# Substitutions in an antibody Fv designed against a YCII-related domain-containing protein

The target was a YCII-related domain-containing protein from Gammaproteobacteria.

Target sequence: MKYMLLIYNNPEQQPAYGTPEFETMMAGFFAANEKMKSDGVLVDGESLKEPQTATSVRIKAGKTETMDGPFAETREYLGGYYVVDVPDEESAIKYAEMIPSATFGTIEVRAMMDYNPAG

Starting Fv, with heavy (HC) and light (LC) chains each numbered sequentially: VH: QVHLVQSGSELKKPGASVKVSCKASGYFSEDSLIKWVRQAPGQGLEWMGWILREYGYRAYAQGFTGRFVFSLDTSVDTAFLEISSLKTEDTGIYYCATNEQEVNEEEEGPGFALNVWGRGTLVTVSS VL: QSVLTQPPSASGTPGQSVNISCSGSSSLDDDTDVYWYQQLPGTAPKLLIYRNDKRPSGVPDRFSGSKSDTSASLAISGLRSEDEADYYCATYDDTTVSNLFGGGTKLTVL

Here is the predicted structure of the unmutated complex.
């Protein structure tokens, strides 16, 4: 079963870019990624640029509206994701615990829709 | 400030093993990586990889994924590089290095610089 | 092995200025920071320039760095005999937590 691990970073808790602590965090992401790959569960994963680089889009009264920045203004911003193929949610949570953002942000674990249900 | 103290020179024959140590002193952070760099005689600096002090996570550059093993003894704040089945082309100086943030007036800190280096350990492999 | 290209040697006389180039069309872009290391004969490397153009405490201001899209340069003004050393540029890949070193430039002060 596929689960998405949505990585939310808290800028107030996250190590500052260019510090040794930031480098240690990146080493933790590397290690988590390698563990998921070696266990054969990693399906996909990507990092996103900072939320201020985002553009938000909606259609209102038949017209496209755009806004600079992310749609939601929150204390924690979406920084990336993984997709893992694991037996159950408990297994997905164990991988989420390895991701450094679980310590200074939040990992949201959510099952993905299965359009090819097993028979 | 962190100081990295490396073990002394080693003279080995091909096929033997060697274990180089890198002791961190004046240092209390569990978050630091210890990085390893090789310099063969008359050659430039060559990235080997790293070990994270916390949890012992490690990574090796391409070309160092076989006979080279990083390890750590946190009880004595010492990182190790072990090279097995030594070859004459393993001859060189092996440095450990790390990055330490210093408080200064600049807003961005040192980045990912290797600003603390051991003196290096010469490993000579000859028959 | 390096994809950052440096001239193998450079020279100057005391009081002159010298530039040491570092290029890598596949290894340098706008988001890539460049670092410079000095290695005096028989010693470990020492950080000279970080994040393209910044000096750590204790490095004289006659050392300066610059970076463009696909190249970087280390400038040394007011050359002194103690500047005779090997100089390495480097980049950093934060995804793999890895450094890439240039091949090094041997500076001779005549």
């Amino acid at each position: 079963m596929k689960y998405m691990l949505l990585i939310y970073n808290n800028p107030e808790q996250q190590p500052a870019y260019g510090t040794p602590e930031f480098e240690t965090m990146m080493a933790g992401f590397f290690a988590a990624n390698e563990k998921m790959k070696s266990d054969g569960v990693l399906v996909d994963g990507e990092s996103l640029k900072e939320p201020q680089t985002a553009t938000s889009v909606r259609i209102k009264a038949g017209k496209t509206e755009t806004m600079d920045g992310p749609f939601a203004e929150t204390r924690e911003y979406l920084g990336g994701y993984y997709v893992v193929d694991v037996p159950d949610e408990e297994s997905a949570i164990k991988y989420a615990e390895m991701i450094p953002s679980a310590t200074f942000g939040t990992i949201e674990v959510r099952a993905m829709m299965d359009y090819n249900p097993a028979g | 400030q962190v100081h990295l103290v490396q073990s002394g020179s080693e003279l080995k024959k091909p096929g033997a093993s060697v274990k180089v140590s890198c002791k961190a002193s004046g240092y209390f952070s569990e978050d630091s990586l210890i990085k390893w760099v090789r310099q063969a005689p008359g050659q430039g600096l060559e990235w080997m990889g790293w070990i994270l002090r916390e949890y012992g996570y490690r990574a090796y550059a391409q070309g160092f994924t076989g006979r080279f093993v990083f390890s750590l003894d946190t009880s004595v704040d010492t990182a190790f590089l072990e090279i097995s089945s030594l070859k004459t082309e393993d001859t060189g100086i092996y440095y450990c290095a790390t990055n330490e943030q210093e408080v200064n007036e600049e807003e961005e800190g040192p980045g990912f610089a290797l600003n603390v280096w051991g003196r290096g350990t010469l490993v000579t492999v000859s028959s | 092995q390096s994809v950052l290209t440096q001239p193998p040697s450079a020279s100057g006389t005391p009081g002159q200025s010298v530039n040491i180039s570092c290029s890598g069309s596949s290894s340098l872009d706008d988001d890539t920071d460049v670092y410079w290391y000095q290695q005096l004969p028989g010693t470990a490397p020492k950080l000279l320039i970080y994040r393209n153009d910044k000096r750590p405490s204790g490095v004289p201001d006659r050392f300066s760095g610059s970076k463009s899209d696909t190249s970087a340069s280390l400038a040394i003004s007011g050359l002194r005999s103690e500047d005779e050393a090997d100089y390495y540029c480097a980049t950093y890949d934060d995804t793999t937590v890895s450094n890439l070193f240039g091949g090094g430039t041997k500076l001779t002060v005549l």

All structures and binding effects described here were predicted by computation, and none was measured.

## Step 1: HC L52Y + HC Y57R

The predicted outcome of HC L52Y + HC Y57R was no real change in binding relative to the starting design. HC Y52 lay against target T24, as the leucine had. HC R57 gave up the tyrosine's packing against target G28 and A31 and hydrogen bonded to the backbone of target M98, possibly an even exchange. The starting design remained the template, the best design so far and the basis for the next step.

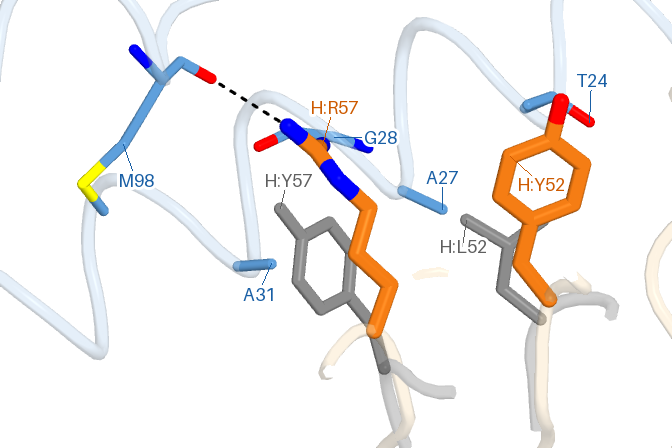
HC L52Y + HC Y57R near target T24, A27, G28, A31 and M98, with old side chains gray, new ones orange and target residues blue. Dashes in these pictures mark polar contacts in a single prediction; the text counts only contacts that most of the models share.

## Step 2: HC N99L

In the HC N99L variant, predicted recognition of the target was better. The asparagine, in CDR-H3, had rested against target P20 and hydrogen bonded to target E23. Leucine kept only the proline contact. The backbone hydrogen bond between HC G111 and target G18 also disappeared, as did the packing of LC Y92 against target E23. These losses did not explain the gain, although an aliphatic side chain may suit the nonpolar proline ring better than an amide does. HC N99L entered the template.

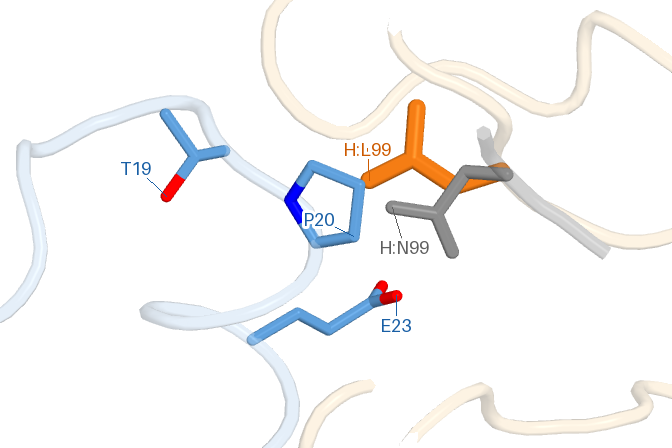
HC N99L beside target T19, P20 and E23.

## Step 3: HC Q101H + LC D94L

With HC Q101H + LC D94L, modelled recognition improved over the template. HC Q101 had lain against target T19 and P20, whereas histidine met P20 and E21 and hydrogen bonded to the latter. In CDR-L3, leucine kept the aspartate's contact with target M26 and also reached target F22, replacing a charge beside hydrophobic residues with a nonpolar group.

Elsewhere, the HC G111 backbone bond and the LC Y92 packing against target E23 returned, and HC Y57 reached target M98. HC F112 and LC Y92 lost contact with target M26, and a salt bridge between LC D31 and target K49 was lost. Either substitution could have produced the gain, and both were carried forward.

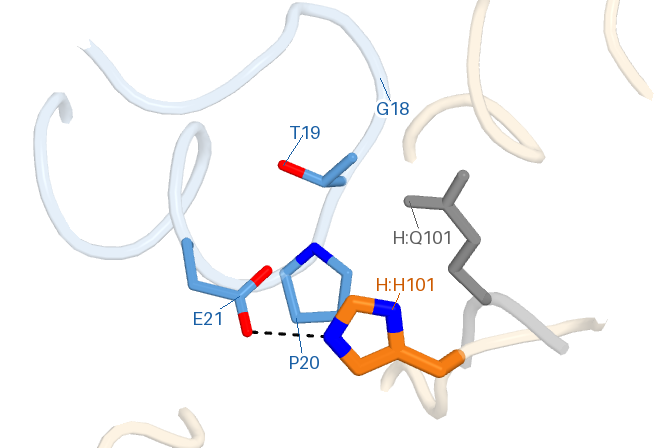
HC Q101H beside target G18, T19, P20 and E21.

## Step 4: HC H101R + HC F112K

Judged against the template, the HC H101R + HC F112K variant was predicted to hold the target far more loosely. It removed the histidine that bonded to target E21 and the phenyl ring that lay against target Y17, G18, F22 and E23. The variant could not be placed reliably on the target, so its new contacts were unknown. Putting a charged lysine in the ring's place was a plausible cause, but the arginine may have contributed. Neither was kept.

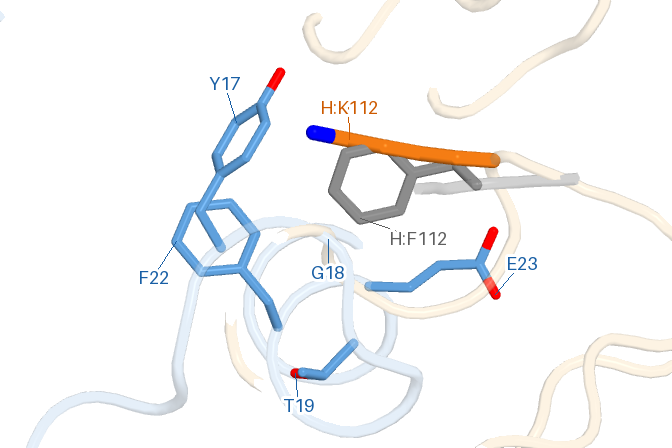
HC F112K, laid onto the template's pose, with target Y17, G18, T19, F22 and E23.

## Step 5: HC H101F + HC F112V

The computed outcome of HC H101F + HC F112V was a loss of binding. HC F101 only grazed target G18, T19 and P20 and made no bond to E21. Of the former HC F112 contacts, valine retained just target F22, suggesting that it was too small to span the site.

The HC G111 backbone bond was lost, along with the contacts of HC L33 with target T24 and HC Y57 with target M98. HC D31 came against the like-charged target E21, while LC D31 regained its salt bridge to target K49. The template was unchanged.

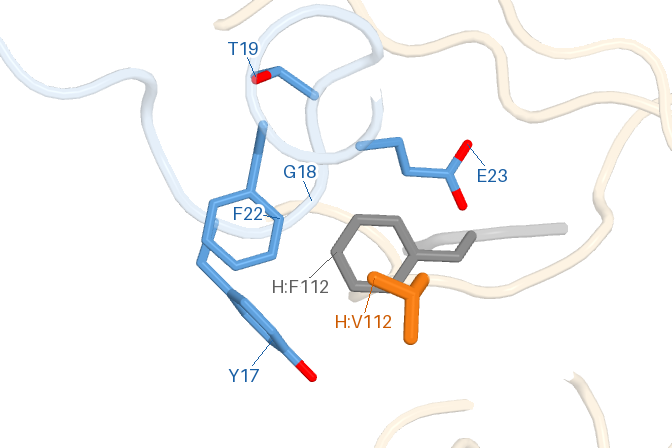
HC F112V with target Y17, G18, T19, F22 and E23.

## Step 6: HC L99Y + HC G109N

In the HC L99Y + HC G109N variant, predicted recognition was poorer. In the template, HC L99 touched both target P20 and E23. Tyrosine kept P20, lost E23 and hydrogen bonded to the backbone of target G18. HC N109 settled against target G18, which the glycine had only brushed, and HC H101 stopped packing against target E21. The larger side chains may have shifted CDR-H3 unfavorably, though their effects were not separated. Both were discarded.

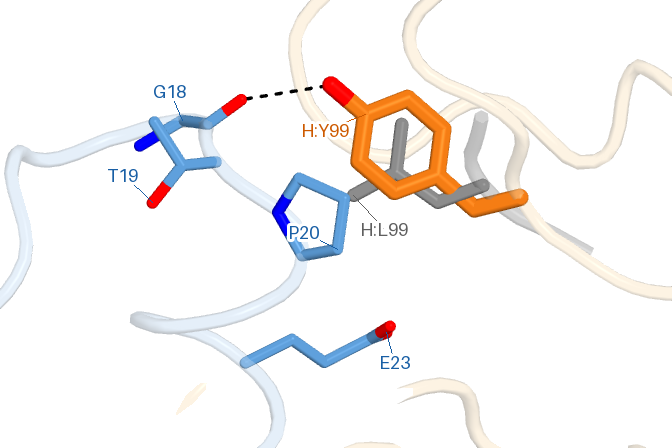
HC L99Y beside target G18, T19, P20 and E23.

## Step 7: HC E100R

With HC E100R, modelled recognition was about equal to that of the template. Both side chains made only glancing contact with target P20, which probably explained why reversing the charge mattered little. HC Y57 lost its contact with target M98 at no evident cost. The substitution was not adopted.

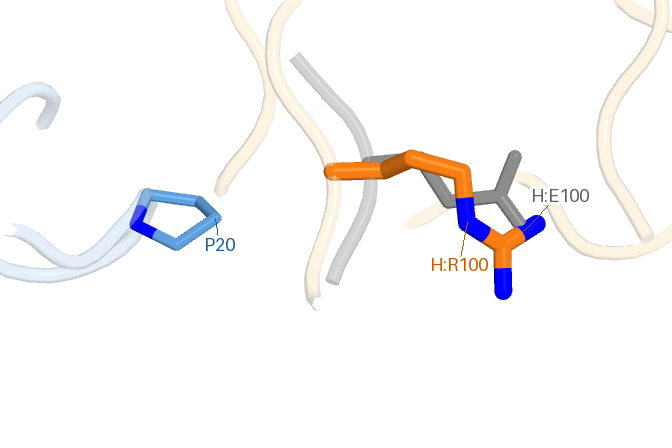
HC E100R near target P20.

## Step 8: LC T95S

The predicted hold of the LC T95S variant was neither firmer nor looser than the template's. Threonine and serine both skimmed target F30, so the extra methyl group apparently contributed little. The contact between HC Y57 and target M98 was again absent. The template kept threonine.

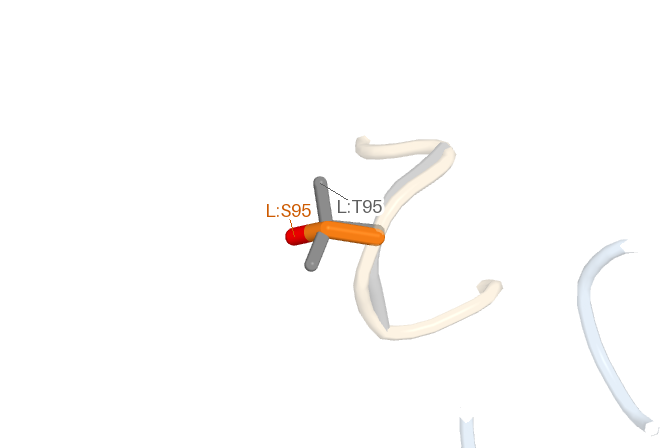
LC T95S, with no target residue close enough to be drawn.

## Step 9: LC D33E

LC D33E produced no real change in computed binding. Lengthening this acidic CDR-L1 side chain left it at the fringe of target Y17. Packing of HC Y57 against target M98 and of HC H101 against target E21 dropped out, suggesting that neither was critical. The template stood.

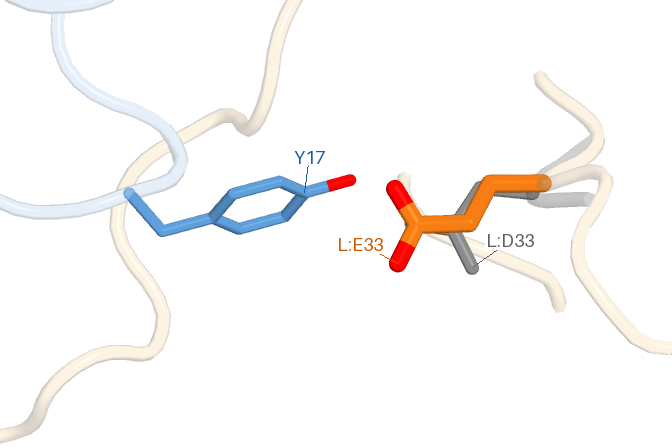
LC D33E near target Y17.

## Step 10: HC E102P + LC L94I

In the HC E102P + LC L94I variant, predicted recognition was intact. Neither residue at HC 102 engaged the target consistently. LC I94 lay against target F22 and M26 just as leucine had, consistent with a hydrophobic patch that accepted either isomer. HC Y57 lost contact with target M98. Neither substitution was carried forward.

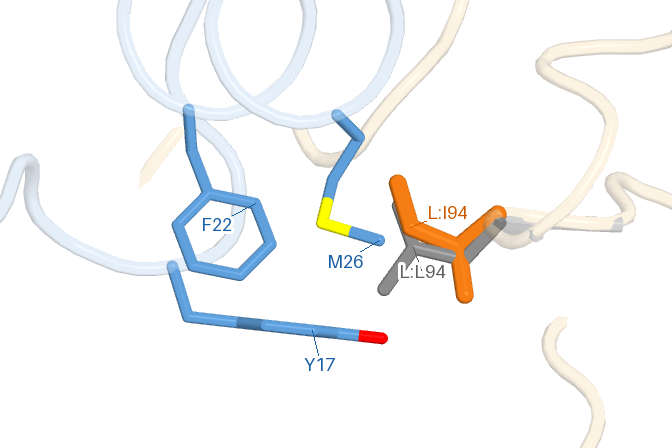
LC L94I with target Y17, F22 and M26.

## Step 11: HC E106S

With HC E106S, modelled recognition roughly matched that of the template. This CDR-H3 position made no lasting target contact as glutamate or serine, so its charge appeared dispensable. Only the contact of HC Y57 with target M98 was lost, and the template was retained.

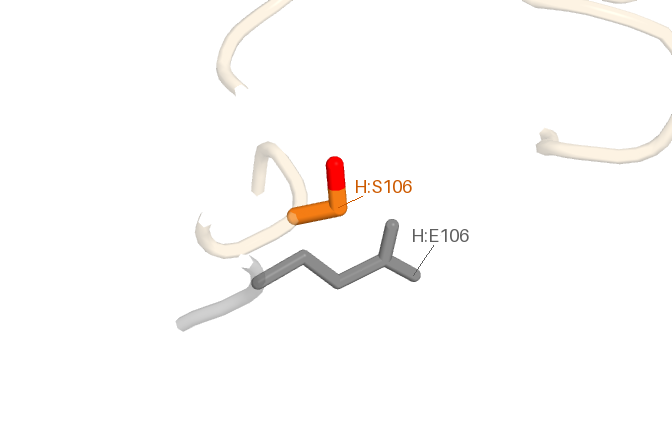
HC E106S, with no target residue near enough to be shown.

## Step 12: HC W50A + HC H101Y

Relative to the template, the HC W50A + HC H101Y variant had a far looser predicted hold on the target. The CDR-H2 tryptophan had covered the helical target residues A27 and F30, whereas alanine made no stable contact. HC Y101 lay against target T19 and P20, without the histidine's bond to E21.

Neighboring contacts also shifted. HC Y55 reached target G28 and P100, HC Y57 moved from target A31 and M98 to A27, and HC L33 left target T24. Removal of the broad indole surface was the likelier cause of the loss, but it was not tested alone. Both substitutions were rejected.

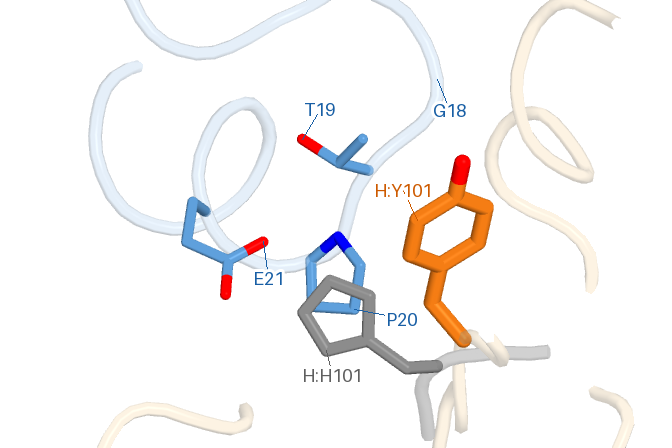
HC H101Y beside target G18, T19, P20 and E21.

## Step 13: HC Y55L

The expected outcome of HC Y55L was essentially unchanged binding. Neither tyrosine nor leucine stayed in contact with the target, so the ring probably added little in the template. As in step 9, HC Y57 stopped packing against target M98, and HC H101 against target E21. The substitution was not kept.

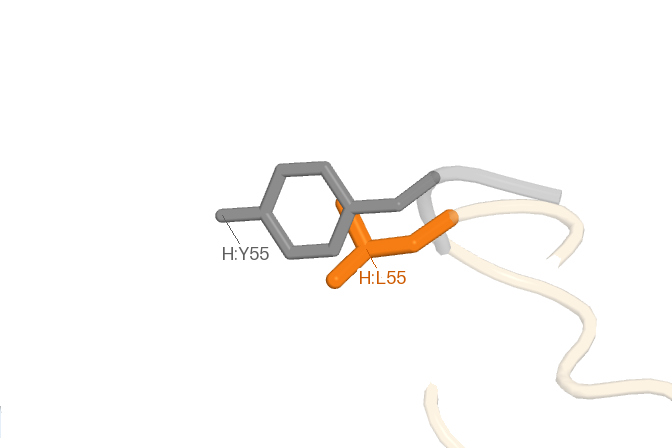
HC Y55L, with no target residue within drawing range.

## Step 14: HC H101F + LC L94F

In the HC H101F + LC L94F variant, predicted recognition was preserved. HC F101 rested against target T19 instead of P20 and E21, and LC F94 kept target M26 while exchanging F22 for Y17. HC F112 and LC Y92 both regained target M26. The HC G111 backbone bond was lost, as were the contacts of HC Y57 with target M98 and LC V97 with target A27.

Because HC H101F was tolerated here, HC F112V became the likelier source of the loss in step 5, although LC L94F might have masked a cost. The template was unchanged.

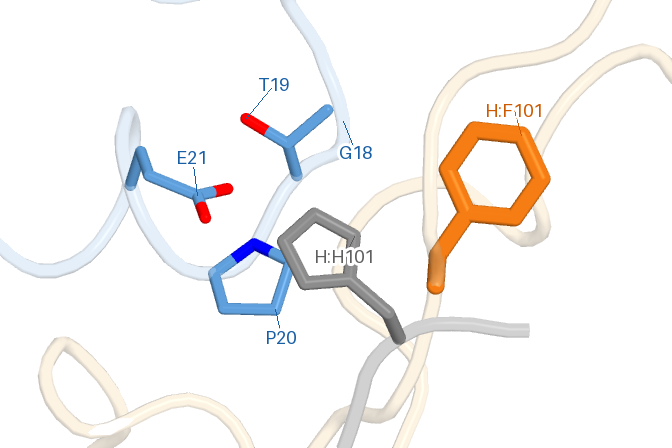
HC H101F beside target G18, T19, P20 and E21.

## Final design: HC N99L + HC Q101H + LC D94L

The best design was the template established in step 3. It was predicted to bind far better than the starting design, and its interface was modelled with moderate confidence.

Final sequence: VH: QVHLVQSGSELKKPGASVKVSCKASGYFSEDSLIKWVRQAPGQGLEWMGWILREYGYRAYAQGFTGRFVFSLDTSVDTAFLEISSLKTEDTGIYYCATLEHEVNEEEEGPGFALNVWGRGTLVTVSS VL: QSVLTQPPSASGTPGQSVNISCSGSSSLDDDTDVYWYQQLPGTAPKLLIYRNDKRPSGVPDRFSGSKSDTSASLAISGLRSEDEADYYCATYDLTTVSNLFGGGTKLTVL

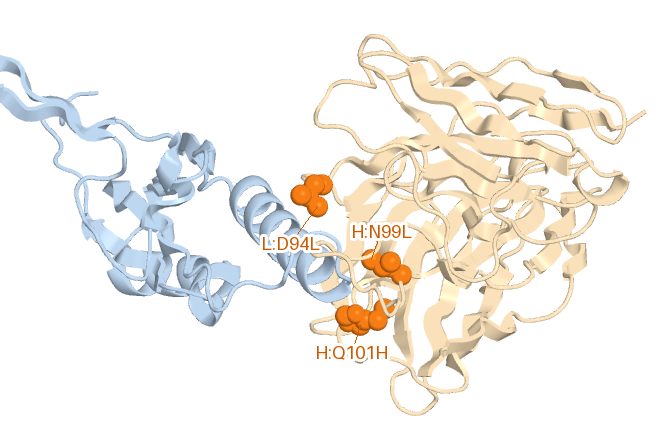
The whole final complex, with the target pale blue, the binder pale orange and side chains that differ from the start as orange spheres.

The predictions favored a binder that covered the target's Y17 to T19 loop and its helical surface from P20 to A31 with largely nonpolar side chains. Large aromatics appeared to carry the interface, with HC F112 against target Y17, G18, F22 and E23, and HC W50 against target A27 and F30. Target E23 was also met by a salt bridge from HC K35 and a hydrogen bond from LC Y92, positions that were never varied.

Leucine was favored at HC 99, beside target P20. Histidine at HC 101 and leucine at LC 94 were favored as a pair, though variants with isoleucine at LC 94 or phenylalanine at both positions did about as well. Peripheral substitutions offered no predicted gain. The changes to avoid, each inferred from a paired substitution, were a small or charged residue at HC 112, truncation of HC W50, and added bulk at HC 99 together with HC 109.